The starting design is a 119-residue nanobody modelled against a CMP/dCMP-type deaminase domain-containing protein from Flavobacteriaceae. All three of its binding loops rest on a surface made mostly of target loops and strands. The structures and binding outcomes described here all come from computation, and none has been measured.

Target sequence: MQDFTQYMEICEALAESALSKGNSMVGSLILLDGKIVAKAEETATSKKDISCHAEMEVIRKARKIIGKNMSGAILISNKEPCVMCSYSIRFHRIDTVIYKAKSKHLGGCSGHFNLLTSNQVPKEWGPPVTCIQIKK

Starting nanobody: EVQLVESGGGVVQPGGSLRLSCAASGFTFYFYSMSWVRQAPGKGPEWVSRINPFGTTTYYADSVKGRFTISRDNSKNTLYLQMNSLRPEDTALYYCARWSASRKEVDSSSQGTLVTVSS

Here is the predicted structure of the unmutated complex.
């Protein structure tokens, strides 16, 4: 398996920053052509907006730089994307999601609502996302 | 410096098979999508196939779909093209290419290996 440890460490540092501000402990980044194009921490409590998950924030930042079509991108997060974030990931055609901790309830890779890996989404959303869990 | 070196070309009869390989160096292979492109004599380049960084998503030109299979081995930094059911129209110079997701285009390519399909 290719080594993404350094990127996961960045996500964990972002997650710790989020926690120190009263948010959930989640951090995410997006790689394109081997370069970090965006990174973000969870801000849902700080912004009083439940949609401000780390994955959503990082996609919002990346969209401003590379547009809606993120084919070829790798999203890395310390936690498995939830169903809301999975919708956005799949819609933006992100190829690969790398995560460390599974989501307990509504994970998009490993849960019952596997939006990232399903073949039943609209064709314009692109093919299933590659989900990779890093155990450490 | 990006280097792409292909091999496996040659002469084959219609209906035959060939497997092309492309060795990559000078960049971190698994960060990039990779492509095969071909150029028939007297014609412009034609995109053939593309594969995402982890090899889990593949794309094909309609002219080769169902007959060609792109794959990669990230542990060996190698890209492959399995070509089955070859036709005379597949005769071309085949070259491998690194695809830039940020530019949405090929940004580096090999010099090519000739595939000839004839009776």
């Amino acid at each position: 398996m290719q080594d993404f440890t350094q990127y996961m460490e960045i996500c964990e540092a972002l997650a710790e920053s989020a926690l120190s501000k009263g948010n959930s402990m989640v951090g995410s980044l997006i790689l394109l052509d081997g370069k970090i194009v965006a990174k973000a921490e969870e801000t849902a409590t700080s912004k009083k907006d439940i949609s401000c998950h780390a994955e959503m924030e990082v996609i919002r930042k990346a969209r401003k730089i590379i547009g809606k079509n993120m084919s070829g991108a790798i999203l890395i997060s310390n936690k498995e994307p939830c169903v809301m974030c999975s919708y956005s990931i799949r819609f933006h055609r992100i190829d690969t999601v790398i995560y460390k901790a599974k989501s307990k309830h509504l994970g998009g890779c490993s849960g019952h609502f596997n939006l990232l890996t399903s073949n039943q989404v609209p064709k314009e959303w692109g093919p299933p996302v590659t989900c990779i869990q890093i155990k450490k | 410096e990006v280097q792409l070196v292909e091999s496996g070309g040659g002469v084959v009869q219609p209906g035959g098979s060939l497997r092309l390989s492309c060795a990559a160096s000078g960049f971190t292979f698994y960060f990039y999508s990779m492509s095969w492109v071909r150029q028939a004599p007297g014609k412009g380049p034609e995109w053939v196939s593309r594969i995402n960084p982890f090899g889990t998503t593949t794309y094909y030109a309609d002219s080769v779909k169902g007959r060609f299979t792109i794959s990669r081995d990230n542990s060996k930094n190698t890209l492959y093209l399995q070509m089955n059911s070859l036709r005379p129209e597949d005769t071309a110079l085949y070259y491998c290419a690194r695809w830039s997701a940020s530019r949405k285009e090929v940004d580096s390519s090999s010099q090519g290996t000739l595939v000839t399909v004839s009776s």

Residues are numbered sequentially along each chain, without an antibody numbering scheme. In the binder's first loop, Y30 lies against target Q2 and F4, F31 against target F4, Y7 and G34, and Y32 hydrogen-bonds to the backbone of target D33. In the second, F54 touches target Q2, F4, T96 and I132, T56 hydrogen-bonds to target T130, and T57 meets target P127. In the third, S100, A101 and S102 all hydrogen-bond to target D33, while K104 reaches the backbone of target N69.

Each variant makes a substitution in the best binder so far, the current lead, and is compared with it.

## S33->D

Given S33->D, the model would expect diminished binding. Binder S33 only grazes target G72, and the aspartate variant cannot be placed with confidence. A negative charge may be unwelcome near target D95, though there are no reliable new contacts to confirm this. The starting design remains the current lead.

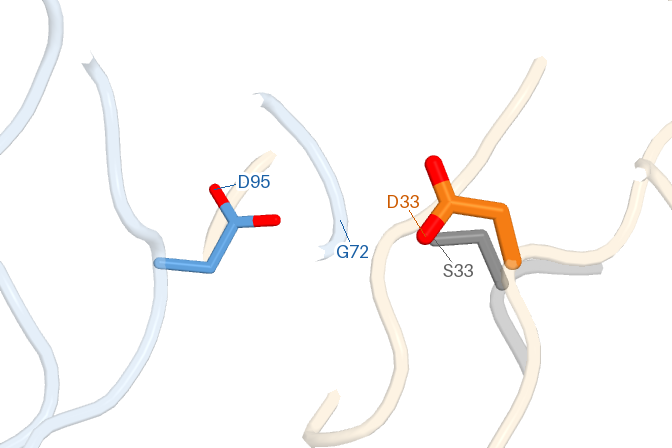
S33->D near target G72 and D95, with the old side chain in gray, the new one in orange and target residues in blue. In every panel, a dashed line is a polar contact in that particular model; some don't hold up in repeat predictions, and the text doesn't count them.

## F31->R

F31->R is predicted to destabilize the complex greatly. The binder's phenylalanine sits against target F4, Y7 and G34, whereas the arginine variant has no dependable bound arrangement. The likely cost is that of bringing a charged, strongly hydrated group into a largely nonpolar patch. The substitution is dropped.

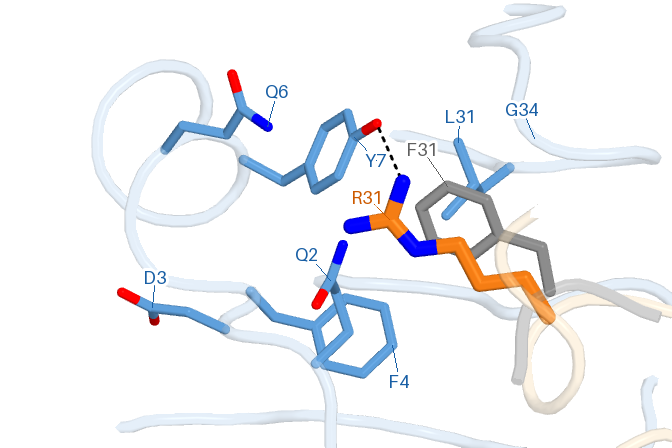
F31->R beside target residues including F4, Y7, L31 and G34.

## F31->W

Predicted affinity for F31->W is compromised. Tryptophan preserves the aromatic character of the ring that meets target F4, Y7 and G34, yet no clear binding geometry emerges. Its larger double ring may not fit the available space, which suggests that aromaticity alone is not enough. The current lead stands.

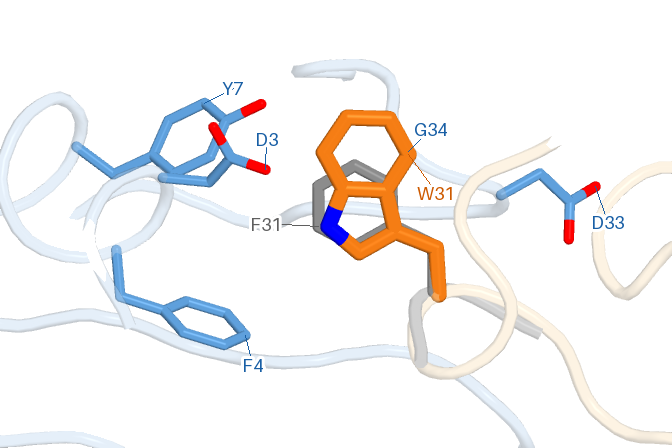
F31->W with target D3, F4, Y7, D33 and G34.

## S102->A

For the binder carrying S102->A, modelled association is favored over the current lead. Serine leans on target L32 and hydrogen-bonds to target D33 through both backbone and side chain. Alanine keeps the packing and the backbone bond, giving up only the hydroxyl's bond.

A polar group must shed water to enter an interface, and this one may not repay that cost when target D33 already has other partners. The variant becomes the current lead.

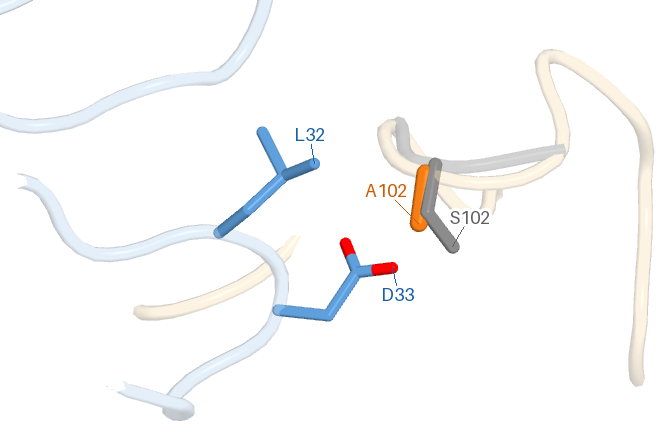
S102->A beside target L32 and D33.

## F31->M

Taken on its own, F31->M appears binding-neutral in the prediction. Methionine retains the contacts with target F4, Y7 and G34 and also reaches target L31. A flexible nonpolar chain can apparently stand in for the ring, with the added contact perhaps offset by the cost of holding that chain still. The substitution is not carried forward.

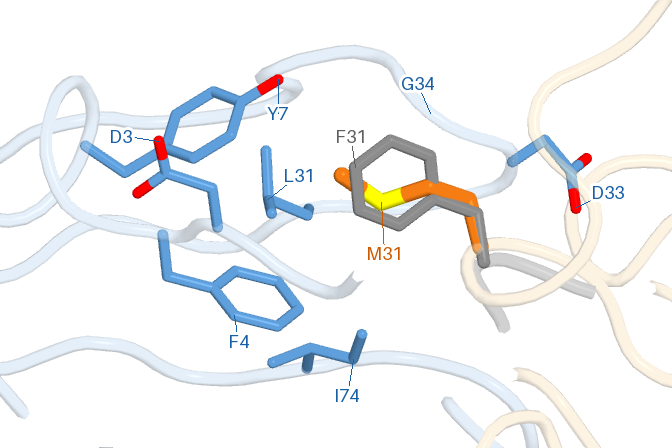
F31->M among target residues including F4, Y7, L31 and G34.

## S100->Y

Given S100->Y, binding is expected to weaken. Binder S100 hydrogen-bonds to target D33, and with tyrosine the nanobody's placement becomes uncertain. Both side chains carry a hydroxyl, but tyrosine holds it at the far end of a bulky ring, probably too far out to serve the same purpose. Serine stays.

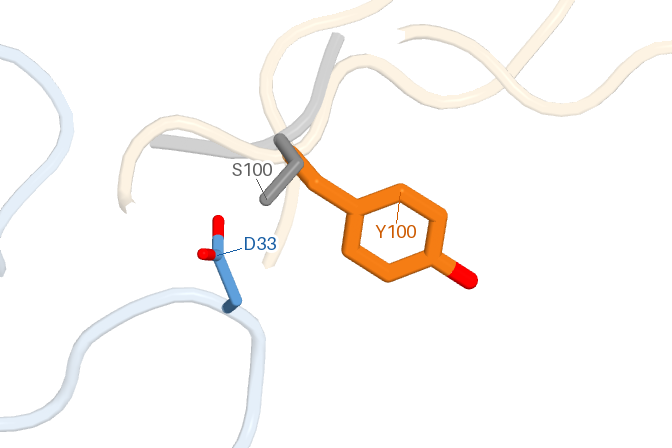
S100->Y next to target D33.

## Y32->E

The computed outcome of Y32->E is a far less stable complex. Binder Y32 rests on target D33 and hydrogen-bonds to its backbone; the glutamate variant yields no trustworthy pose. Removing the ring and setting a carboxylate beside the target's aspartate plausibly combines lost packing with charge repulsion. The current lead is unchanged.

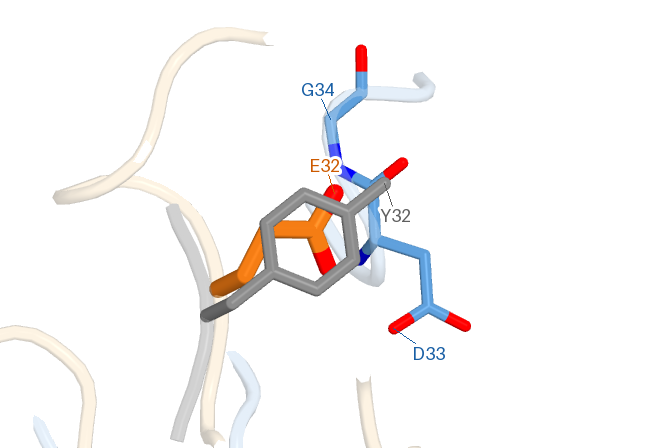
Y32->E with target D33 and G34.

## F54->W

With F54->W, predicted affinity is reduced. In the current lead, F54 touches target F4, T96 and I132. Tryptophan keeps these partners, adds target T130 and hydrogen-bonds to target T96, so the contacts alone do not explain the decline. Accommodating the larger ring may strain the fit of the loop. The variant is set aside.

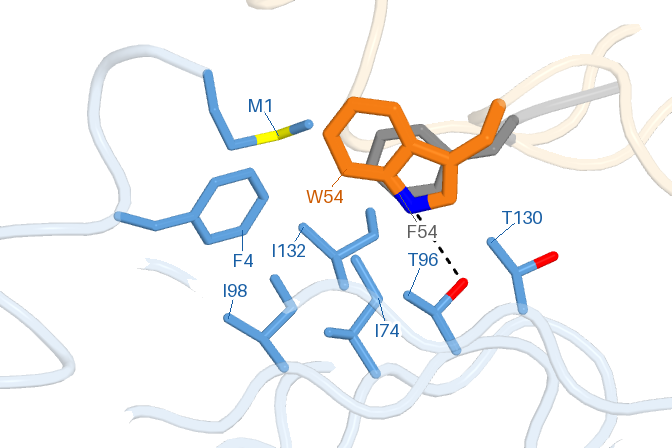
F54->W facing target residues including F4, T96, T130 and I132.

## A101->V

For the binder carrying A101->V, predicted association is strongly disfavored relative to the current lead. Alanine nestles against target L32 and G72 while its backbone bonds to target D33. The valine variant cannot be positioned reliably. Such a large effect from a modest, branched addition suggests a tight space, where extra bulk pushes the backbone away from its partner. Alanine is retained.

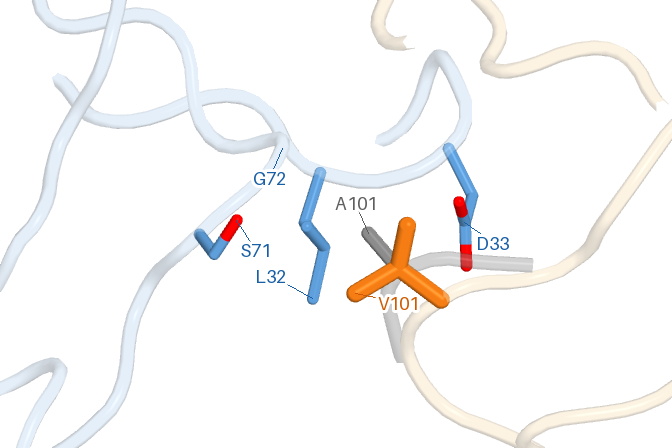
A101->V with target L32, D33, S71 and G72.

## S100->R

Taken on its own, S100->R appears to disfavor binding in the model. Arginine could in principle replace serine's hydrogen bond to target D33 with a salt bridge, but no convincing arrangement emerges. Together with the tyrosine result, this suggests that the position needs a small side chain, even when a larger one offers a complementary charge. Serine again stays.

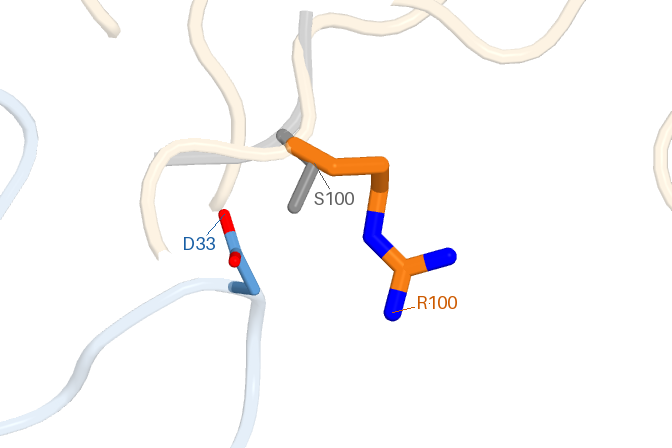
S100->R next to target D33.

## F54->L

Given F54->L, the model would expect improved binding. Of phenylalanine's contacts with target F4, T96 and I132, leucine keeps only T96 in this variant, while neighboring binder P53 gains contact with target G72.

A smaller nonpolar residue may let the loop settle more comfortably, a reading that also fits the setback with tryptophan. The variant becomes the current lead, now carrying F54->L + S102->A.

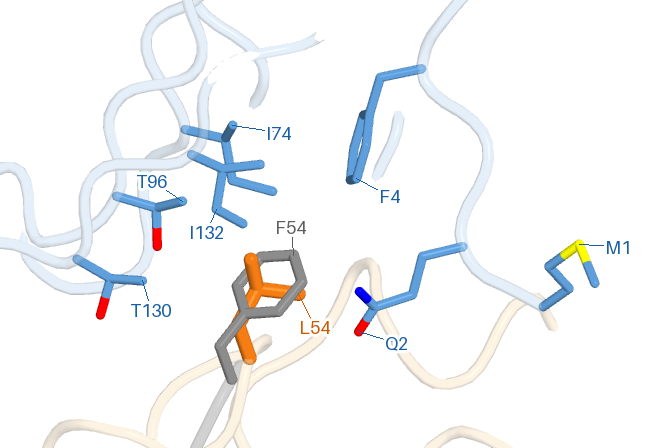
F54->L facing target residues including F4, I74, T96 and I132.

## N52->K

N52->K is computed to destabilize the complex. Asparagine touches target D95 and hydrogen-bonds to it. Lysine forms a salt bridge with that aspartate and a hydrogen bond to target S71, but other contacts give way: binder P53 leaves target G72, binder N74 no longer rests on target Q2, and binder K104 loses a bond to the backbone of target I66. The longer chain seems to gain its charge pair at the expense of the wider fit, and it is not kept.

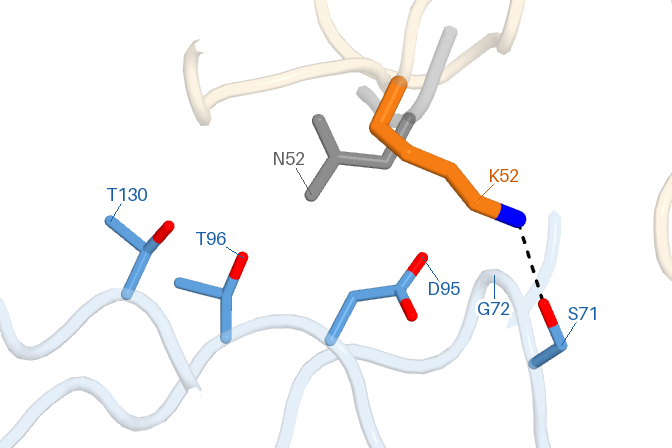
N52->K near target residues including S71, G72 and D95.

## Y32->L

Modelled affinity for Y32->L is compromised. Leucine still touches target D33 but lacks tyrosine's hydrogen bond to that residue's backbone, and binder A102 loses contact with target L32. The penalty is milder than with glutamate, consistent with leucine preserving some packing and adding no repulsion. Tyrosine, which supplies both a ring and a donor, remains.

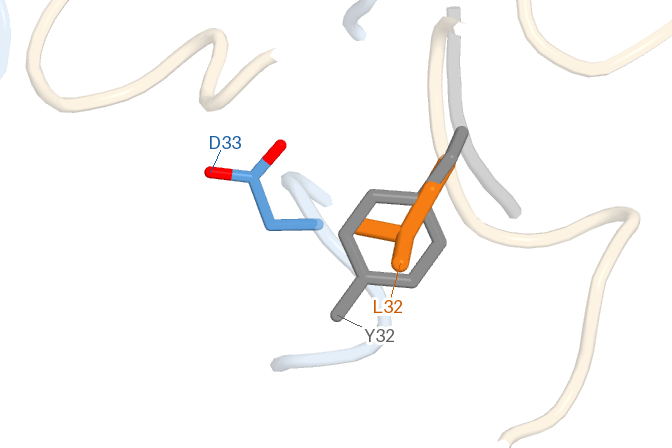
Y32->L beside target D33.

## Y30->K

For the binder carrying Y30->K, computed association is less favorable than for the current lead. There, Y30 lies against target Q2 and F4 and hydrogen-bonds to the backbone of target D3. Lysine trades these for packing and a salt bridge with D3 alone.

Binder F31 also parts from target Y7, binder L54 from target T96, and binder N74 loses its hydrogen bond to target Q2. The salt bridge apparently cannot cover these losses, and the current lead stands.

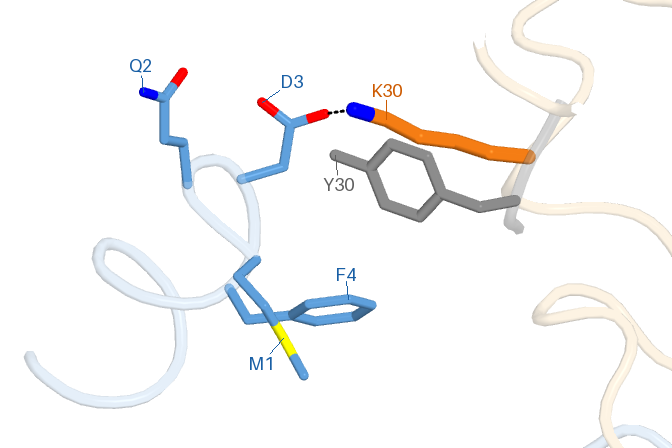
Y30->K with target M1, Q2, D3 and F4.

## K104->N

By itself, K104->N is predicted to disfavor binding sharply. Lysine lies along target N69 and hydrogen-bonds to the backbones of target I66 and N69. Asparagine makes no lasting contact with the target, and binder A101 loses its packing against target G72. The shorter, neutral side chain probably cannot reach the carbonyls that hold this edge of the interface. Lysine is kept.

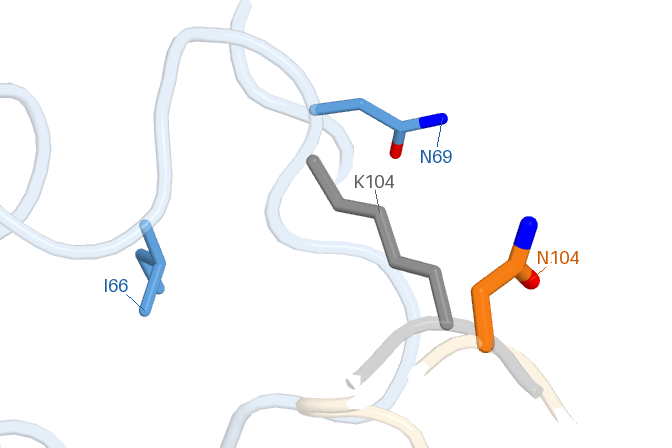
K104->N with target I66 and N69.

## P53->I

Given P53->I, the model would expect greatly diminished binding. Proline touches target G72, whereas isoleucine meets target I74. Binder L54 shifts from target T96 to I132, and binder N74 loses its hydrogen bond to target Q2. These exchanges hardly account for so large a penalty; proline's constrained backbone may also be holding the loop in a suitable shape. The substitution is dropped.

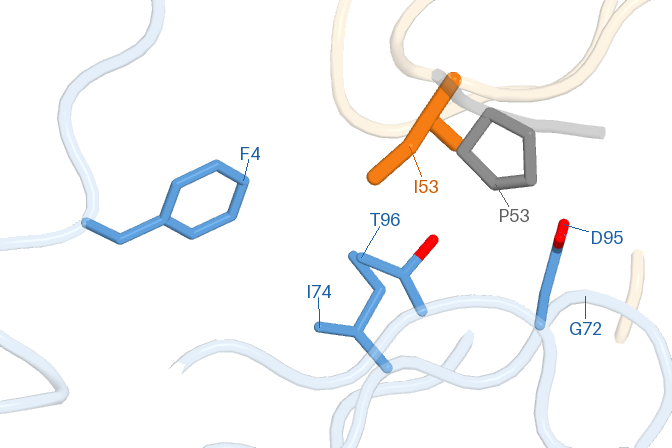
P53->I among target F4, G72, I74, D95 and T96.

## Y30->I

The predicted outcome of Y30->I is a less stable complex. Isoleucine touches target D3 and F4 but gives up tyrosine's contact with target Q2 and its bond to the D3 backbone. Binder N52 and N74 lose their hydrogen bonds to target D95 and Q2, respectively, and binder P53 leaves target G72. As with lysine, the effects spread, suggesting that tyrosine helps set the whole nanobody's position. It stays in the current lead.

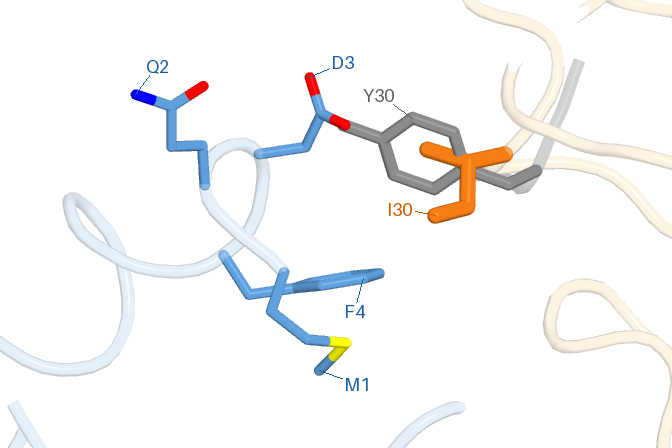
Y30->I with target M1, Q2, D3 and F4.

## F31->L

Predicted affinity for F31->L is improved. Leucine keeps the contacts with target F4 and G34 and loses target Y7, while a backbone-to-backbone hydrogen bond forms with G34. Binder Y32 now touches target G34 too. In the third loop, binder A101 and A102 lose packing against target G72 and L32, respectively, and binder K104 loses its bond to target I66.

A compact nonpolar side chain may let the first loop draw closer, enough to outweigh those losses. This would fit methionine being tolerated while the larger tryptophan and charged arginine fare worse. The substitution is carried forward.

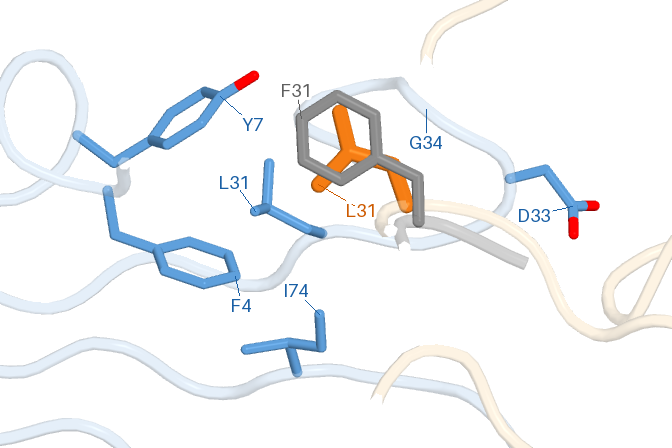
F31->L among target residues including F4, Y7, L31 and G34.

## The resulting design

The best design overall carries F31->L + F54->L + S102->A. Its predicted binding is far better than that of the starting design, and its interface is modelled with moderate confidence.

Final nanobody: EVQLVESGGGVVQPGGSLRLSCAASGFTFYLYSMSWVRQAPGKGPEWVSRINPLGTTTYYADSVKGRFTISRDNSKNTLYLQMNSLRPEDTALYYCARWSAARKEVDSSSQGTLVTVSS

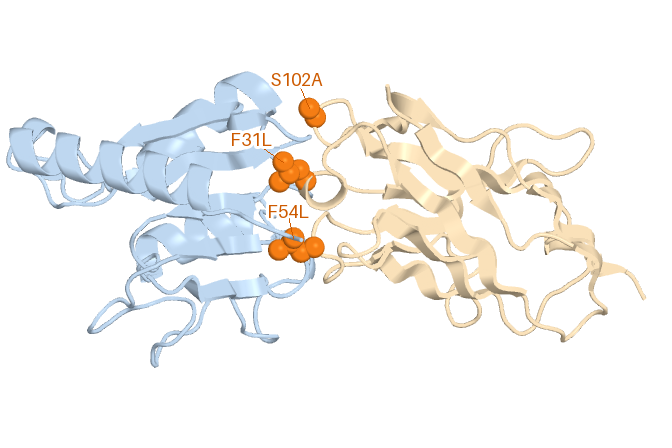
The whole final complex, with the target in pale blue, the binder in pale orange and the side chains of F31->L + F54->L + S102->A as orange spheres.

## What this target asks of a binder

The predictions favor a close fit around two target features, F4 and the loop at D33 and G34. Binder Y30, L31 and L54 all meet target F4 in the final model. Tyrosine is preferred at binder position 30, where it combines packing with a bond to the target backbone. At binder positions 31 and 54, leucine does better than phenylalanine, and tryptophan does worse.

Target D33 takes hydrogen bonds from binder Y32 and S100 and from the backbones of binder A101 and A102. Here the predictions favor tyrosine at 32 and small side chains from 100 to 102, with no need for a hydroxyl at 102.

Around these centers, they favor binder N52 as a short polar partner for target D95, a rigid binder P53 against target G72 and I74, and a long binder K104 reaching the backbone of target N69. Binder T56, Y59 and N74 add hydrogen bonds to target T130, S71 and Q2, respectively, though no variant tests them.

The changes to avoid most, by these predictions, are arginine at binder position 31, glutamate at 32, added bulk at 101, and loss of the proline at 53 or the lysine's reach at 104. Aspartate at binder position 33 is also disfavored, as are the lysine salt bridges from 30 and 52. Extra contacts at one position appear to matter less than side chains that let the surrounding loops sit well.